# Mutating a nanobody against a NIPSNAP domain-containing protein

The target was a NIPSNAP domain-containing protein from Alphaproteobacteria.

Target sequence: MIVEMRIYTLSFGSMVRYFELYRNLGQAIQWRTLGSPLGYYATEVGDLNQIVHLWRYASFADRAARRSALWQDAGWLAFAEAISPIIMAQESRLMIDAPLTSPEAHE

Starting nanobody, numbered sequentially rather than by an antibody scheme: QVQLQESGGGLVQPGGSLRLSCAASGTTVKDNVMGWYRQAPGKERELVASILRSGTTNYAESVEGRFTISRDNVKNTLYLQMNSLKPEDTAMYYCRDFISLSWGQGTQVTVSS

Every structure and outcome here was computed, and nothing was measured in a lab.

## Tyrosine in place of Val33

With tyrosine in place of Val33, in the nanobody's CDR1, predicted affinity was far lower. Valine had rested against the target's Ala78 and Glu81, whereas the variant had no reliable modelled binding position. A short side chain so close to a helix probably left too little room for an aromatic ring. The starting design remained the parent sequence.

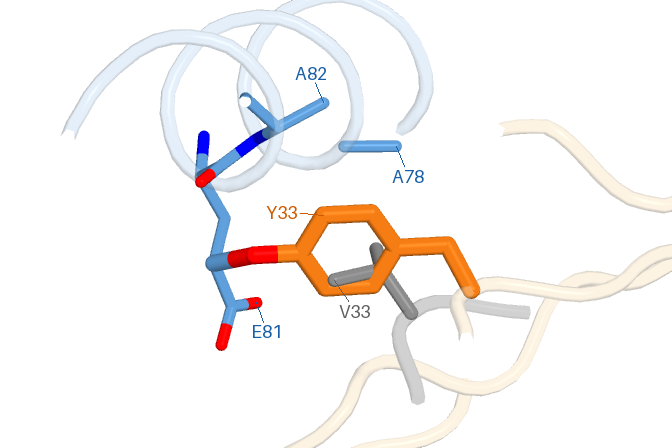
Tyrosine (orange, new) in place of Val33 (gray, old), with target residues Ala78, Glu81 and Ala82 in blue. The close-ups each come from a single predicted structure, whose polar contacts are dashed; only those that persist from model to model count as bonds in the text.

## Glutamine in place of Leu101

Glutamine in place of Leu101, in CDR3, lowered predicted affinity sharply. Leucine had lain against Glu20, Leu21, Asn24 and Leu25 on a target helix, and without it the complex could not be modelled with confidence. The two target leucines make this patch partly hydrophobic, so a polar amide was probably a poor match. Leu101 stayed.

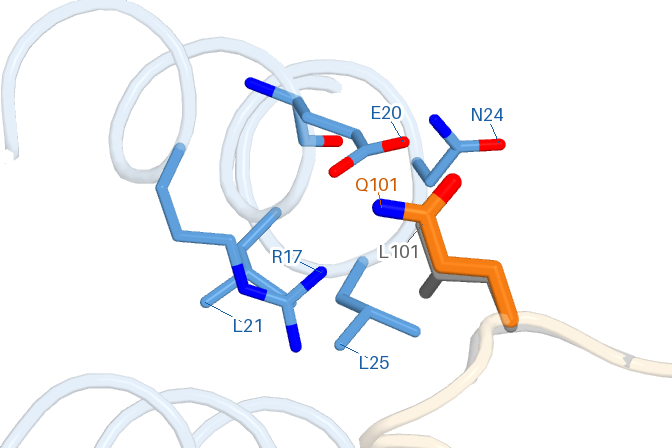
Glutamine in place of Leu101, overlaid on the parent's pose, with target Arg17, Glu20, Leu21, Asn24 and Leu25.

## Leucine in place of Asp31, glycine in place of Leu101

This variant combined leucine in place of Asp31 in CDR1 with glycine in place of Leu101 in CDR3, and its predicted affinity was much lower than that of the parent sequence. No dependable binding arrangement emerged. Asp31 had made no consistent contact, while glycine removed the whole side chain that had covered the patch around the target's Leu21 and Leu25. That loss was the likelier cause, although neither mutation was tried alone.

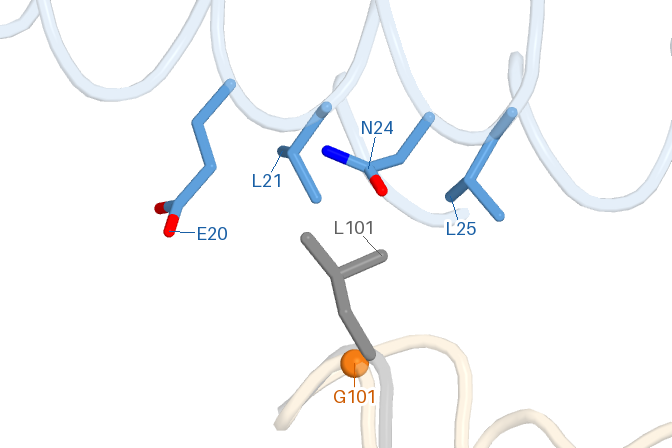
Glycine in place of Leu101, overlaid on the parent's pose, with target Glu20, Leu21, Asn24 and Leu25.

## Glycine in place of Asn58, alanine in place of Ile99

Predicted affinity was higher with glycine in place of Asn58 in CDR2 and alanine in place of Ile99 in CDR3. Asparagine had leaned on the target's Ala74 and Leu77, while glycine only grazed Ala74. Alanine gave up isoleucine's contact with target Ala82 but kept the hydrogen bond from its own backbone to target Arg17. The nanobody's Ser50 also lost a hydrogen bond to the backbone of target Ala74.

These lost contacts did not explain the gain. Smaller residues may have let the loops settle with less strain, but the credit could not be divided between them. Both mutations entered the parent sequence.

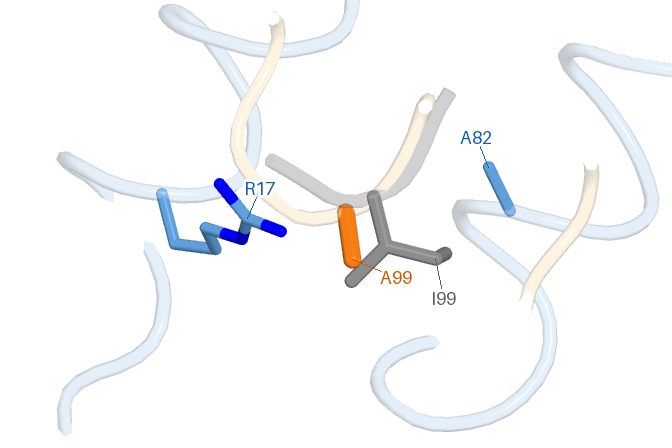
Alanine in place of Ile99, with target Arg17 and Ala82.

## Valine in place of Gly58

Putting valine in place of Gly58 in CDR2 gave lower predicted affinity than the new parent sequence. Valine restored the packing against target Ala74 and Leu77 that asparagine had once provided, so more contact was no advantage here. A side chain may have crowded the helix, or glycine's backbone freedom may have helped the fit. Gly58 was kept.

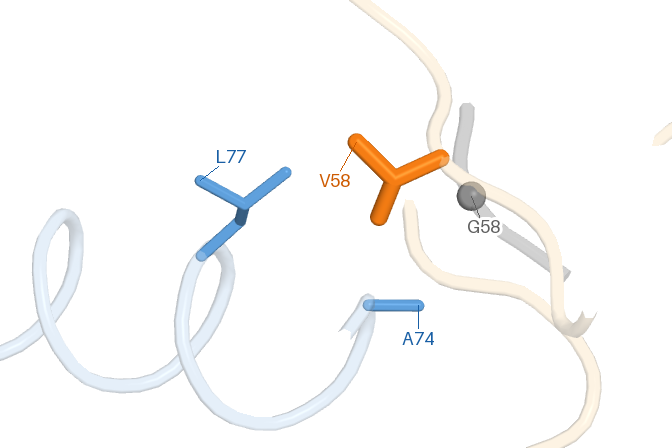
Valine in place of Gly58, with target Ala74 and Leu77.

## Tryptophan in place of Phe98

Tryptophan in place of Phe98, in CDR3, left predicted affinity far lower. Phenylalanine had touched both Leu25 and Ala78, bridging two helical stretches of the target. The variant's placement was uncertain, plausibly because the larger indole could not fit the same space, and it was dropped.

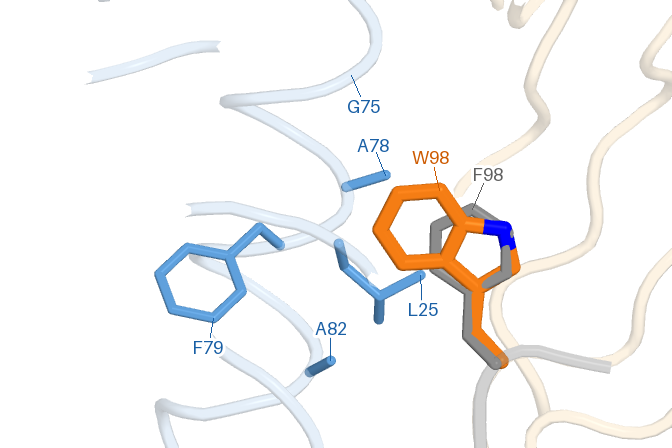
Tryptophan in place of Phe98, with target Leu25, Gly75, Ala78, Phe79 and Ala82.

## Valine in place of Phe98

With valine in place of Phe98 in the nanobody, predicted affinity was essentially unchanged. Valine still reached target Leu25 but no longer Ala78. Elsewhere in the nanobody, Leu52 lost its contact with target Ala78 and Arg96 lost its hydrogen bonds to target Asn24, while Ala99 gained contact with target Ala82. An aromatic ring therefore seemed dispensable, with the interface adjusting around a smaller hydrophobic residue. The parent sequence retained Phe98.

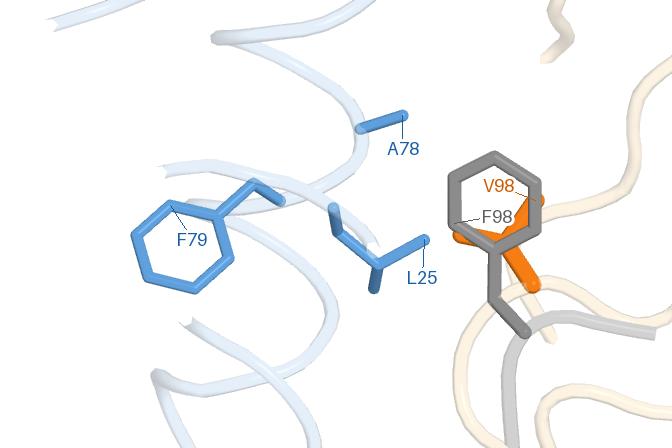
Valine in place of Phe98, with target Leu25, Ala78 and Phe79.

## Glycine in place of Ser50, asparagine in place of Tyr59

Two CDR2 mutations, glycine in place of Ser50 and asparagine in place of Tyr59, together made predicted affinity much lower. Serine had only brushed the target's Ala74 and Ala78, and tyrosine only Ala74, yet the variant could not be placed reliably. Such light contacts did not account for the drop. One or both residues may have supported the shape of CDR2, and both were retained.

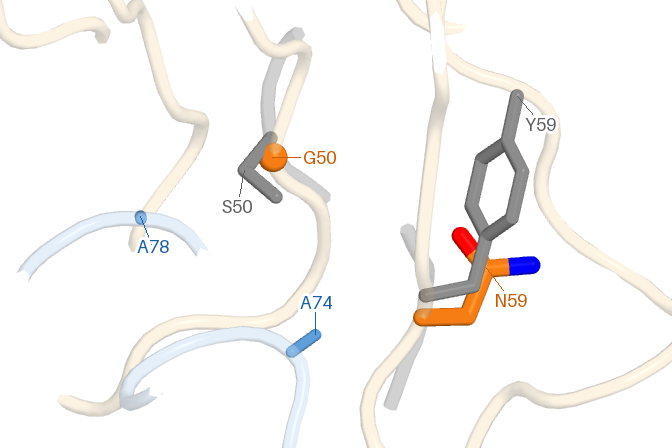
Glycine in place of Ser50 and asparagine in place of Tyr59, with target Ala74 and Ala78.

## Proline in place of Arg53, glutamate in place of Arg96

Predicted affinity was far lower with proline in place of Arg53 in CDR2 and glutamate in place of Arg96 in CDR3. Arg53 had held target Glu81 through a salt bridge, packing and backbone hydrogen bonds. Arg96 had hydrogen-bonded to the side chain and backbone of target Asn24.

The variant yielded no trustworthy complex, and either mutation could have been responsible. Proline has neither a positive charge nor a backbone NH, and glutamate's side chain cannot donate hydrogen bonds as arginine's does.

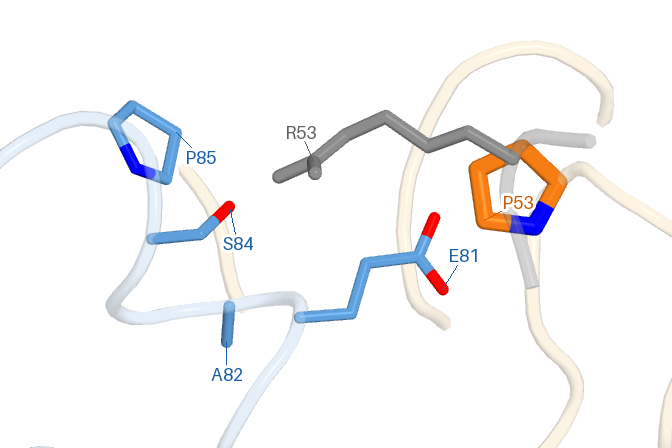
Proline in place of Arg53, with target Glu81, Ala82, Ser84 and Pro85.

## Alanine in place of Arg96, glycine in place of Ala99

In CDR3, alanine in place of Arg96 and glycine in place of Ala99 lowered predicted affinity greatly. Ala96 made no lasting contact, so the hydrogen bonds to target Asn24 were gone, while Gly99 preserved the backbone bond to target Arg17. This suggested that losing arginine was costly. However, the Val98 variant had lost the same bonds without penalty, so arginine's bulk or charge, or a loop loosened by glycine, may also have mattered. Neither mutation was kept.

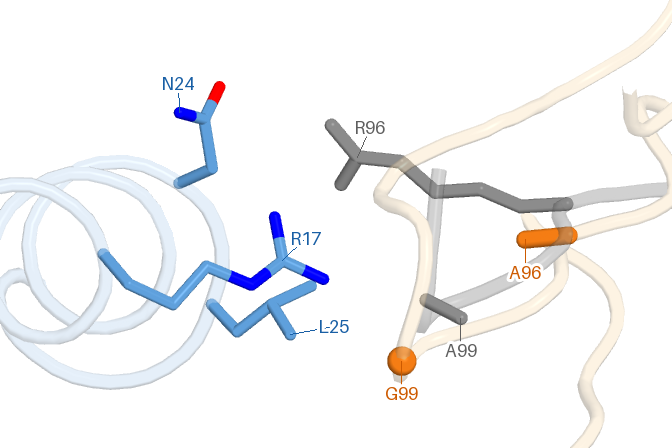
Alanine in place of Arg96 and glycine in place of Ala99, with target Arg17, Asn24 and Leu25.

## Phenylalanine in place of Leu52, aspartate in place of Leu101

Pairing phenylalanine in place of Leu52 in CDR2 with aspartate in place of Leu101 in CDR3 gave much lower predicted affinity. The binding geometry became uncertain. Leu52 had sat against the target's Ala78 and Glu81, where a ring may have been too bulky. Aspartate would have brought a negative charge beside target Glu20, Leu21 and Leu25. That likely mismatch agreed with the earlier Leu101 variants, though its share was not isolated.

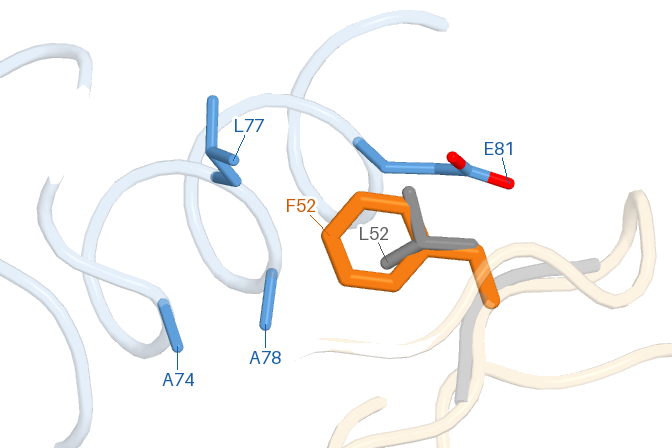
Phenylalanine in place of Leu52, overlaid on the parent's pose, with target Ala74, Leu77, Ala78 and Glu81.

## Threonine in place of Leu52, leucine in place of Gly58

The variant with threonine in place of Leu52 and leucine in place of Gly58, both in CDR2, had far lower predicted affinity. It showed no well-defined way of binding. The shorter, more polar threonine may have failed to replace leucine's packing against target Ala78 and Glu81. Leu58 added bulk where glycine had just skimmed target Ala74, and where valine alone had already been unfavorable. The parent sequence stood.

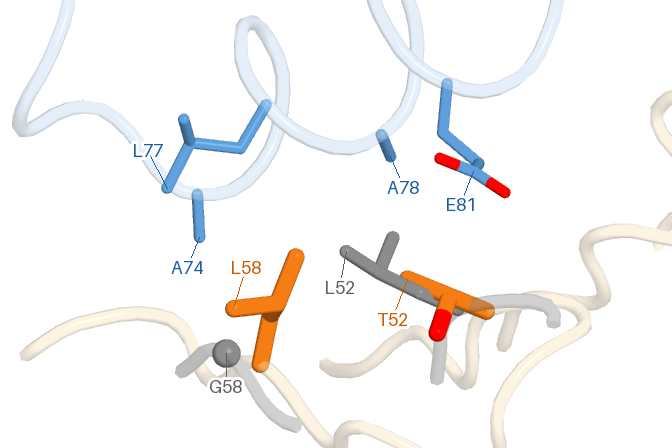
Threonine in place of Leu52 and leucine in place of Gly58, with target Ala74, Leu77, Ala78 and Glu81.

## Tryptophan in place of Val33, valine in place of Ala99

Tryptophan in place of Val33 in CDR1, together with valine in place of Ala99 in CDR3, pushed predicted affinity far lower. No convincing complex was modelled. Given the tyrosine result, crowding at valine's contact with target Ala78 and Glu81 was a reasonable suspect. Ala99 had bonded to target Arg17 through its backbone, which valine could in principle also do, but a cost there could not be excluded.

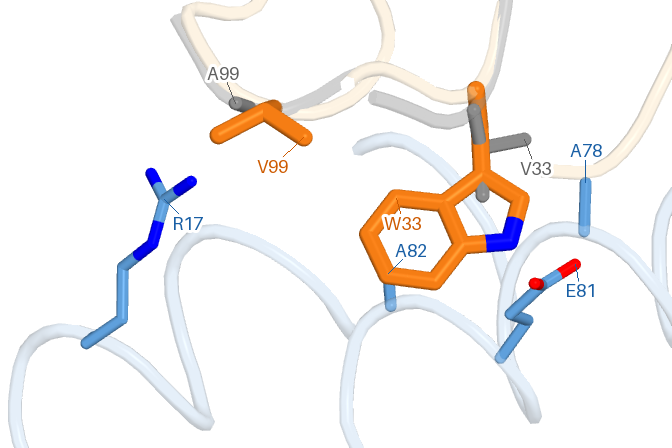
Tryptophan in place of Val33 and valine in place of Ala99, with target Arg17, Ala78, Glu81 and Ala82.

## Proline in place of Thr57, methionine in place of Phe98

With proline in place of Thr57 in CDR2 and methionine in place of Phe98 in CDR3, predicted affinity was higher. Position 57 had no persistent target contact before or after, and methionine kept phenylalanine's contacts with target Leu25 and Ala78. The nanobody's Leu52 lost its packing against target Ala78, and its Arg96 lost the bond to the backbone of target Asn24.

The contacts alone offered no explanation. Flexible methionine may have fitted more comfortably than a rigid ring, or proline may have steadied CDR2. Both were carried into the parent sequence.

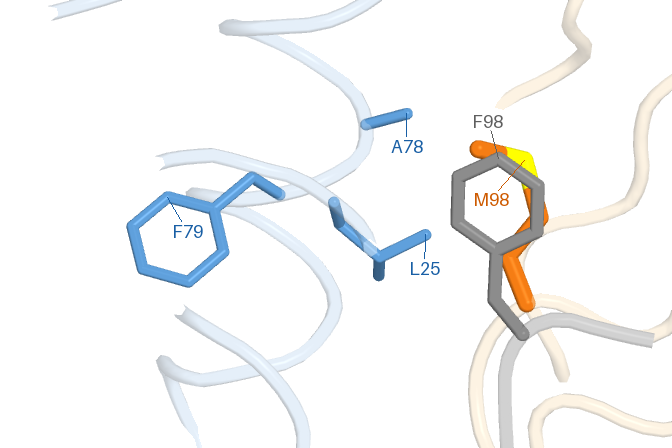
Methionine in place of Phe98, with target Leu25, Ala78 and Phe79.

## Phenylalanine in place of Tyr59

Phenylalanine in place of Tyr59, in CDR2, left predicted affinity about level. Either ring made only glancing contact with target Ala74, suggesting that the hydroxyl contributed little. The parent sequence kept tyrosine.

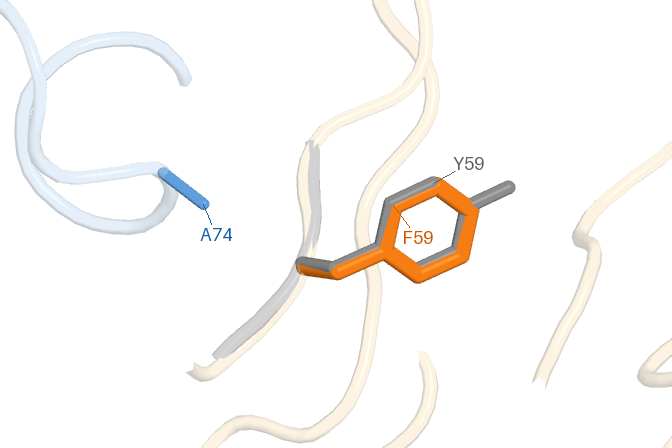
Phenylalanine in place of Tyr59, with target Ala74.

## Arginine in place of Val33

Predicted affinity was much lower with arginine in place of Val33 in CDR1. Valine's target neighbors were Ala78 and Glu81, so a salt bridge was conceivable, but the variant found no reliable position on the target. As with tyrosine and tryptophan, the side chain was probably too large, and the nanobody's Arg53 already paired with that glutamate. Val33 stayed.

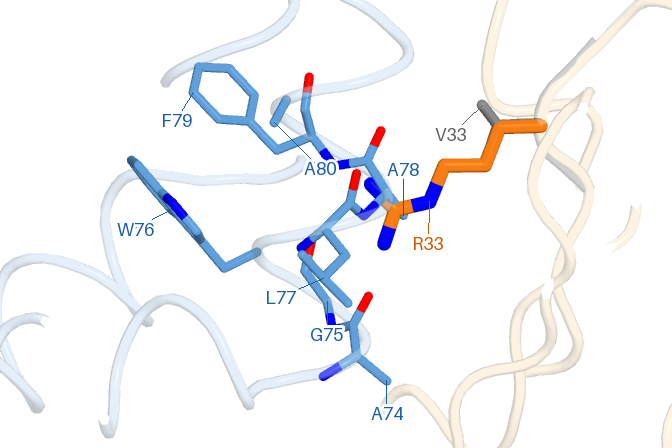
Arginine in place of Val33, overlaid on the parent's pose, with target residues Ala74 through Ala80.

## Threonine in place of Asn32

Threonine in place of Asn32, in CDR1, gave higher predicted affinity. Neither residue touched the target consistently, but the neighboring Val33 gained contact with target Ala82. The effect was probably indirect, with the beta-branched threonine adjusting the loop so that valine sat more fully against the helix. The mutation was kept.

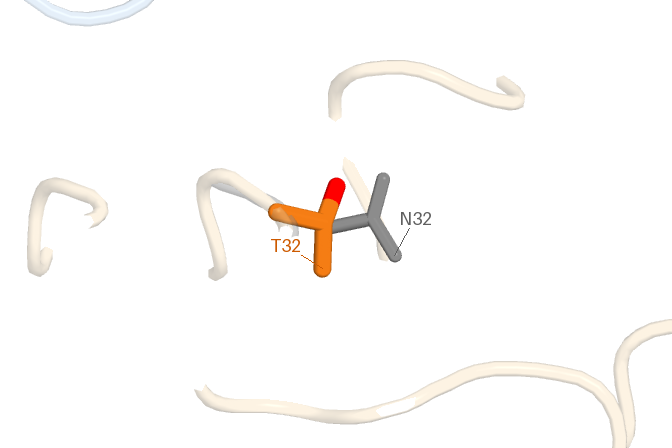
Threonine in place of Asn32, with no target residue near enough to be drawn.

## The resulting nanobody and what the predictions favored

The best design overall was this last variant: QVQLQESGGGLVQPGGSLRLSCAASGTTVKDTVMGWYRQAPGKERELVASILRSGTPGYAESVEGRFTISRDNVKNTLYLQMNSLKPEDTAMYYCRDMASLSWGQGTQVTVSS

It differed from the start by Thr32, Pro57, Gly58, Met98 and Ala99. Its predicted affinity was far higher than the starting nanobody's, and its interface was modelled with confidence.

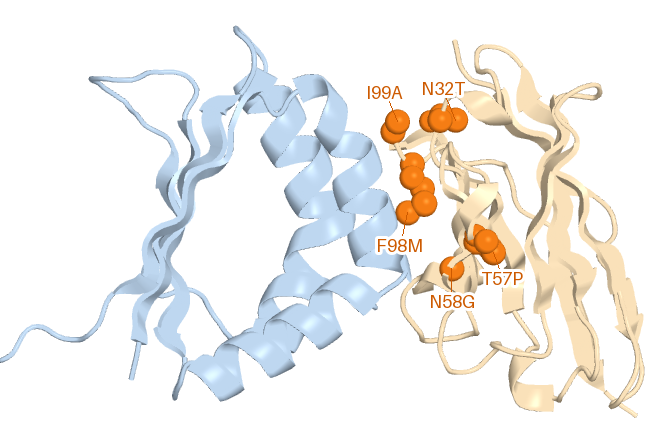
The final complex, with the target pale blue, the nanobody pale orange and the side chains that differ from the start as orange spheres.

Against the target helix bearing Arg17 through Leu25, the predictions favored a CDR3 with hydrophobic Leu101 covering target Leu21 and Leu25, Arg96 hydrogen-bonding to target Asn24, and Ala99 offering its backbone to target Arg17. Nanobody position 98 suited a hydrophobic side chain no larger than phenylalanine, with methionine spanning target Leu25 and Ala78 in the best design.

Against the target's alanine-rich stretch from Ala74 to Ser84, they favored a compact Val33 and a minimal Gly58 on the nanobody. Its Leu52 and positively charged Arg53 engaged target Glu81, with Arg53 also hydrogen-bonding to target Ser84. Framework Leu47 touched target Ala74 but was never varied.

The predictions argued against large residues at nanobody position 33, tryptophan at 98, added bulk at 58, and polar residues or glycine at 101. Replacing Ser50, Leu52, Arg53 or Arg96, or removing the ring at 59, also looked risky, though that evidence came only from paired mutations. Overall, they favored a close fit from modest side chains, apparently helped by loop residues that need not touch the target themselves.